# A minibinder against a nuclear transport factor 2 family protein

The binder covers a stretch of β-sheet on the target, a nuclear transport factor 2 family protein from Actinomycetes. Small and hydrophobic side chains form much of this surface, with a tyrosine and several charged residues alongside.

Target sequence: MPKLSEDKITQVVRSYLELAGHGSAEGQSSADEVAHLFADNAIFESGGNTHRGIDAIRSAYHSLWDGREQEIELVSLKVAGAGAAVHLQVIFSGQRVDVIDVMSFDEDAKIASLRTY

Starting binder, 78 residues: NKERKKLKKKIKEILEEVFSESEKAEKLREELLKYVKNVKSVRILKKILRIVKDFEREIEKGFSDVYYAAHQMVLKSQ

The binder's helix 3 lies against target R115, T116 and Y117, while helix 4 crosses the strands carrying target A85, I100 and V102. Each candidate makes substitutions in the template, the best binder so far, and is compared with it. All structures and effects described here come from computation, not experiment.

## 1. A70G

Binder A70, in helix 4, lightly brushes target A85, I100 and V102. Glycine here is computed to be unfavorable, and the template stays. The complex cannot be modelled reliably, but losing the methyl group may leave a gap and loosen the helix.

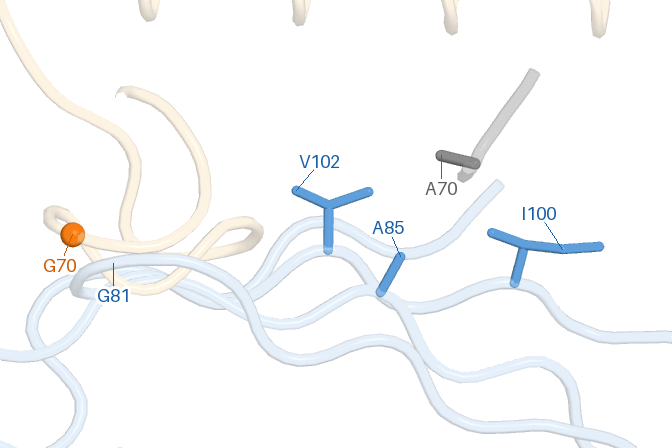
A70G overlaid on the template's pose near target A85, I100 and V102, with the old side chain gray, the new orange and the target blue. The close-ups each come from a single predicted structure, whose polar contacts are dashed; some don't hold up in repeat predictions, and the text doesn't count them.

## 2. R50K, V66R, V74A

Binder R50 hydrogen-bonds to the backbone of target T116 and leans on Y117. Binder V66 sits against target A80, G83, A84 and A85, and binder V74 against target I100. The combination is expected to reduce affinity sharply and is dropped. No dependable binding mode emerges. A long, charged arginine seems ill suited to the small nonpolar patch, though any of the three could be responsible.

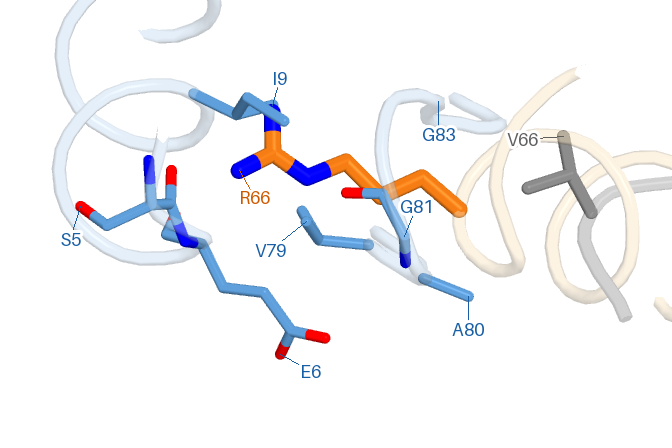
V66R overlaid on the template's pose near target V79, A80, G81 and G83.

## 3. I51L

Binder I51, in helix 3, rests against target Y117. Leucine is expected to hurt badly and is not kept. The binder's placement becomes uncertain. Since the two side chains are isomers, the fit against the ring probably depends on shape as well as hydrophobicity.

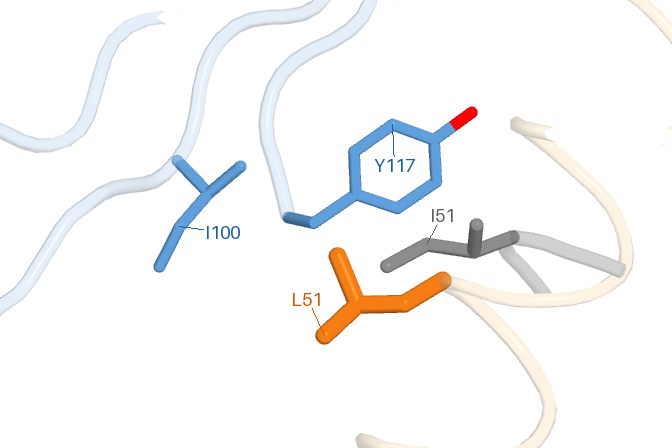
I51L overlaid on the template's pose beside target I100 and Y117.

## 4. F19Y, G62D, D65E

Binder loop residues F19 and G62 make no lasting target contact, and D65 in helix 4 only grazes target A80. This set is computed to be favorable and becomes the template. Y19 and D62 remain off the target, while E65 lightly touches target K78 as well as A80. The longer acid may reach the lysine more easily, but its contribution cannot be separated from the others.

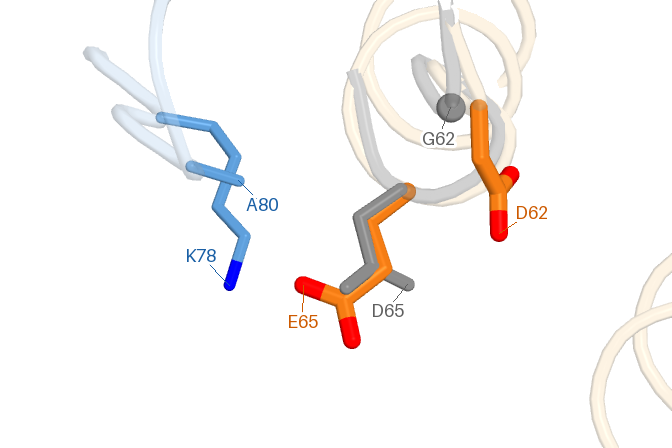
D65E and G62D with target K78 and A80.

## 5. R50Y, V66L, A70Y

Binder R50 engages target T116 and Y117, V66 covers the patch around target G83, and A70 skims target A85, I100 and V102. Together the substitutions are computed to be strongly unfavorable, so the template stands. No reliable pose is found. Added bulk could lift helix 4 off the sheet, or losing the arginine's hydrogen bond could matter.

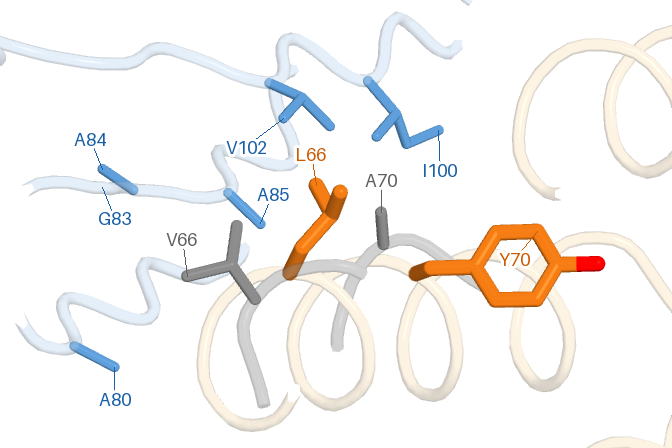
V66L and A70Y overlaid on the template's pose near target A80, A85, I100 and V102.

## 6. D54E

Binder D54, in helix 3, lies against target R115 and Y117 and hydrogen-bonds to the tyrosine, close to the like charge of target E45. Glutamate is expected to reduce affinity greatly and is discarded. The predicted arrangement is unreliable. An extra methylene may misplace the carboxylate relative to these target neighbors.

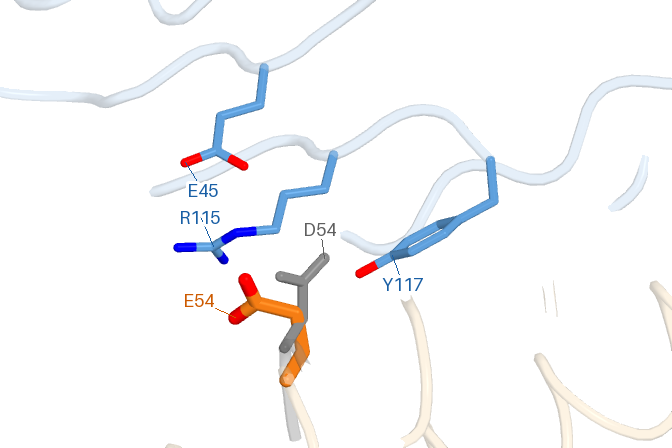
D54E with target E45, R115 and Y117.

## 7. I48M

Binder I48 belongs to helix 3 but has no consistent contact with the target. Methionine is expected to enhance affinity and joins the template. M48 also stays clear of the target, so contacts do not explain the gain; better packing within the binder is one possibility.

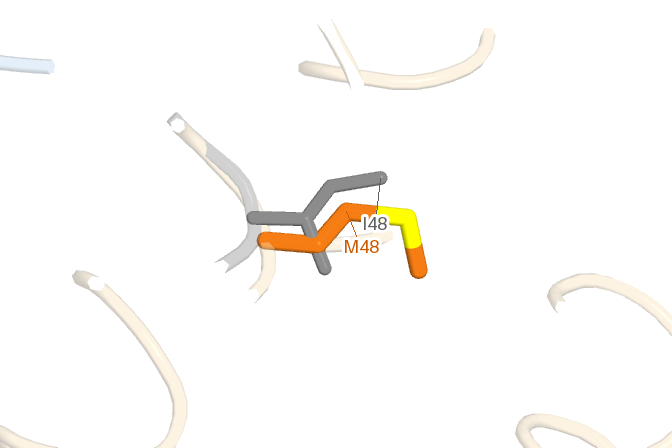
I48M, with no target residue near enough to show.

## 8. A70K

The methyl group of binder A70 just reaches target A85, I100 and V102. Lysine is computed to be highly unfavorable, leaving the template unchanged. The binder has no well-defined placement, plausibly because a long, charged chain is forced into a tight nonpolar space. With the glycine result, this suggests that alanine is about the size the site accepts.

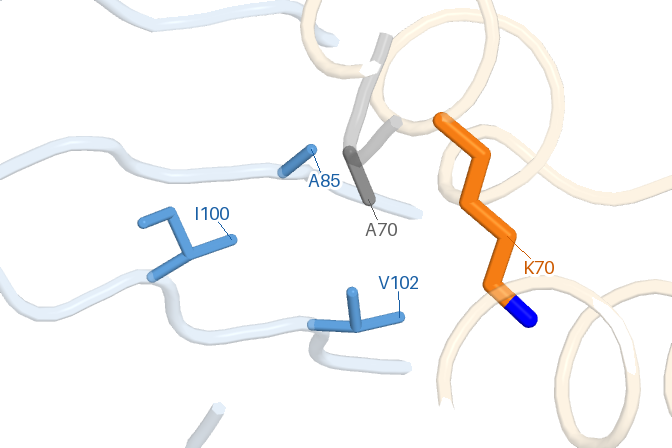
A70K overlaid on the template's pose near target A85, I100 and V102.

## 9. D54H

Binder D54 touches target R115 and hydrogen-bonds to Y117, with target E45 nearby. Histidine is expected to hurt considerably and is not adopted. H54 keeps the contacts and a hydrogen bond to target Y117, and removes the like-charge pairing, so the contacts alone do not explain the loss. Aspartate's compactness, or its charge beside target R115, may be what counts.

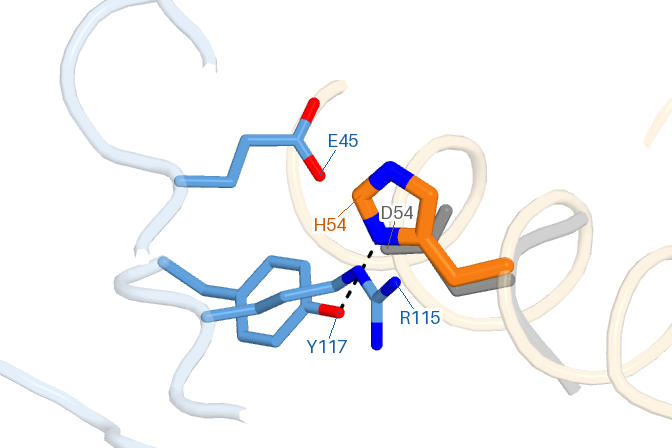
D54H with target E45, R115 and Y117.

## 10. E58D, E65Q, M73L

In the current template, binder E58 and E65 form salt bridges with target R115 and K78, respectively. Binder M73 spreads across target S76, L77, A85, V86, H87 and I100. The candidate is expected to reduce affinity substantially and is set aside.

D58 retains its salt bridge, but neutral Q65 only grazes target A80. L73 gains target K78 while losing S76, L77 and I100. Binder F63 also loses target G83, and binder V66 loses target A85. Poorer seating of helix 4 and the missing charge pair are both plausible causes.

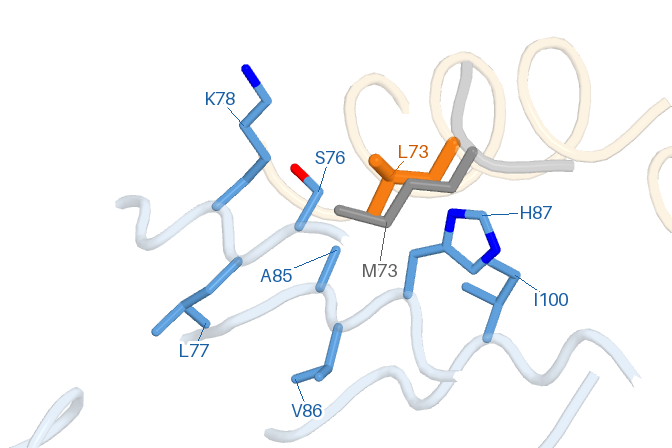
M73L with target S76, L77, K78, A85, V86, H87 and I100.

## 11. D54I

Binder D54 places its carboxylate among target E45, R115 and Y117. Isoleucine is computed to be very unfavorable, and the template holds. No trustworthy complex is predicted. This side chain cannot hydrogen-bond, but glutamate and histidine can and also fare poorly, so the site probably needs aspartate's particular size and polarity.

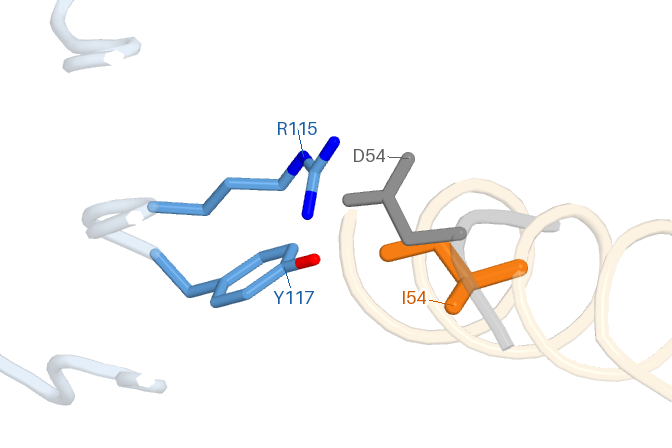
D54I with target R115 and Y117.

## 12. V36L

Binder V36, in helix 2, makes no persistent target contact. Leucine is expected to help and is carried forward. L36 is likewise away from the interface, so any benefit is presumably indirect, perhaps from leucine's greater helix propensity or fuller packing inside the binder.

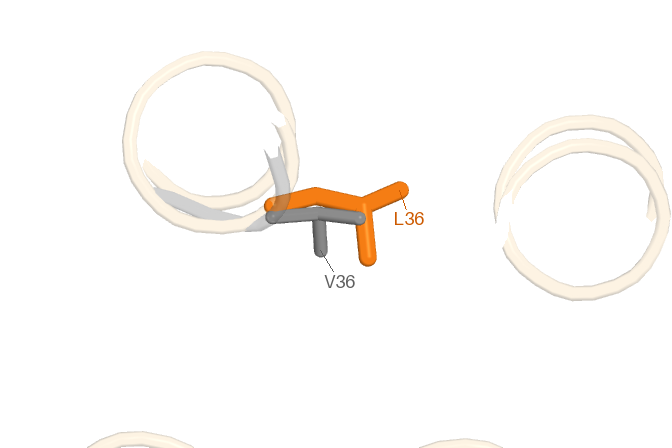
V36L, with no target residue near enough to show.

## 13. I51E, A69N, V74L

Binder I51, A69 and V74 rest against target Y117, K78 and I100, respectively. The three substitutions are expected to hurt severely and are not retained. The pose is too uncertain for contacts to be read. Position 51 is a suspect, since even leucine is poorly tolerated there, but this candidate does not isolate it.

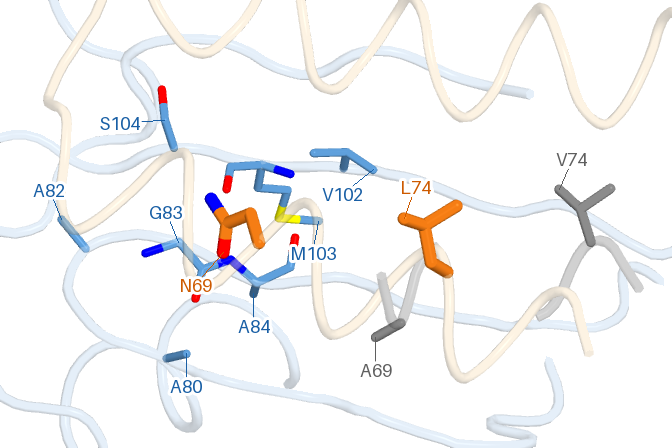
A69N and V74L overlaid on the template's pose near target A80, G83, V102 and S104.

## 14. F63M, E65D, A69M

Binder F63, in the loop before helix 4, lies against target A82, G83 and S104. Binder E65 pairs with target K78 and touches A80, and binder A69 also meets that lysine. The set is computed to be roughly neutral, so the template remains.

M63 loses target A82, D65 loses the salt bridge, and binder M73 loses target L77, while M69 stays against target K78. The lost contacts may be dispensable, or the larger residue at 69 may compensate.

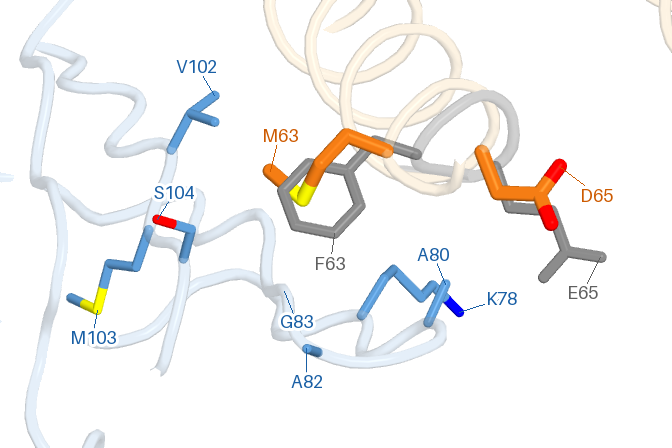
F63M and E65D with target K78, A80, A82, G83 and S104.

## 15. S41Q

Binder S41 lies in a loop, without regular target contact. Glutamine is computed to be unfavorable and is left out. Q41 does not engage the target either, so the interface offers no explanation; serine may better support the turn into helix 3.

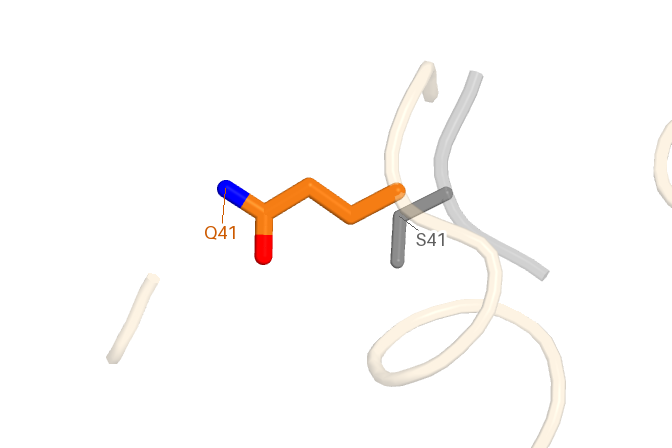
S41Q, with no target residue near enough to show.

## 16. A69D

Binder A69, in helix 4, touches target K78. Aspartate is expected to leave affinity about the same, and the template is retained. D69 contacts the lysine without forming a salt bridge, and binder M73 now touches it too. Meanwhile, binder E65 loses its bridge and binder V66 loses target A85. The added acid seems to rearrange contacts without net benefit.

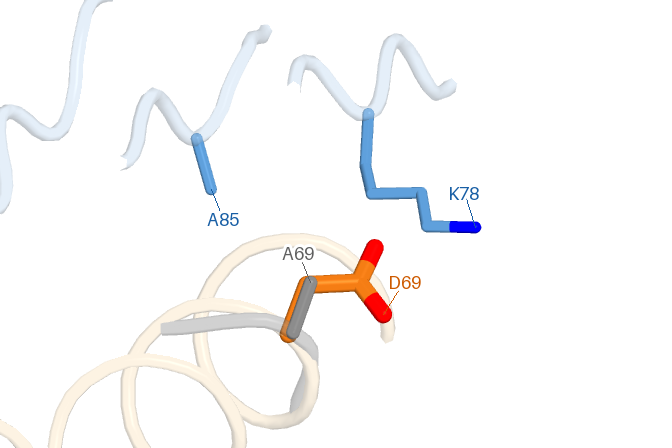
A69D with target K78 and A85.

## 17. R50I, D54G, V66A

Binder R50 and D54 hydrogen-bond to the target's T116 backbone and Y117, respectively, while binder V66 covers target A80, G83, A84 and A85. This combination is computed to be strongly unfavorable and is not kept. No reliable binding mode appears. The side-chain hydrogen bonds are ruled out and the nonpolar contact shrinks, but the blame cannot be apportioned.

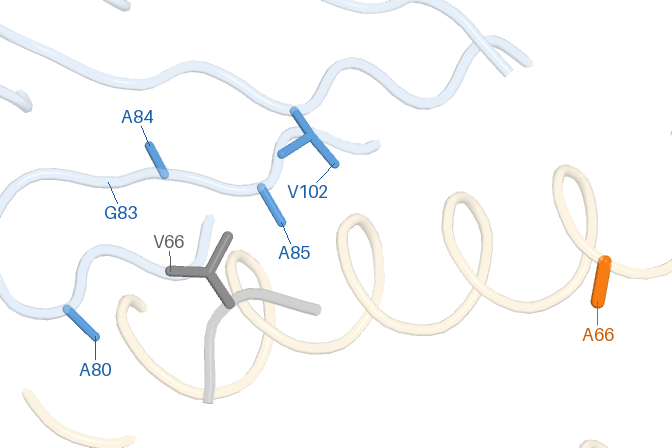
V66A overlaid on the template's pose near target A80, G83, A84, A85 and V102.

## What the predictions favor

The best design is candidate 12, carrying F19Y, V36L, I48M, G62D and D65E. It is computed to be far more favorable than the starting binder, with a confidently modelled interface.

Final binder: NKERKKLKKKIKEILEEVYSESEKAEKLREELLKYLKNVKSVRILKKMLRIVKDFEREIEKDFSEVYYAAHQMVLKSQ

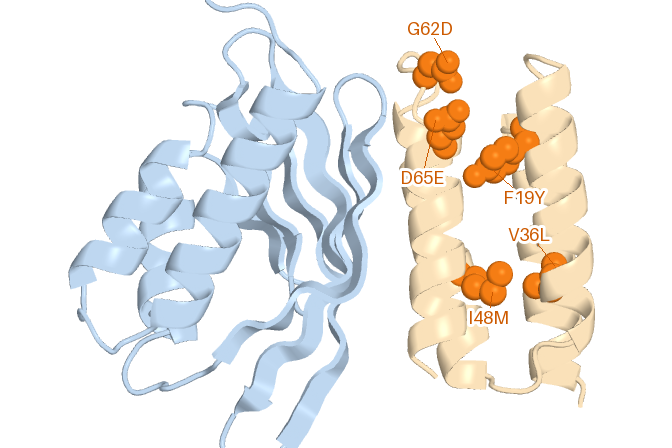
The final complex, with the target pale blue, the binder pale orange and the substituted side chains as orange spheres.

Around target Y117, the predictions favor isoleucine at binder position 51 and a short, hydrogen-bonding aspartate at 54; even close relatives are best avoided. Binder R50 bonds to the target's T116 backbone, and binder R57 and E58 form salt bridges with target E45 and R115, although none of these is tested alone.

Along helix 4, the modelled interface favors close nonpolar contact. Binder position 70 suits alanine over glycine or lysine. Binder V66 covers the target's small residues, M73 stretches across the strands, and V74 meets target I100, with support for these coming only from combined substitutions. Positions 63, 65 and 69 appear more tolerant, and binder E65's salt bridge to target K78 seems optional.

Away from the interface, the predictions favor methionine at binder position 48, leucine at 36 and serine over glutamine at 41. Overall, they favor preserving the close fit to the sheet, keeping bulk and charge out of its tight nonpolar sites, and refining the binder's supporting structure.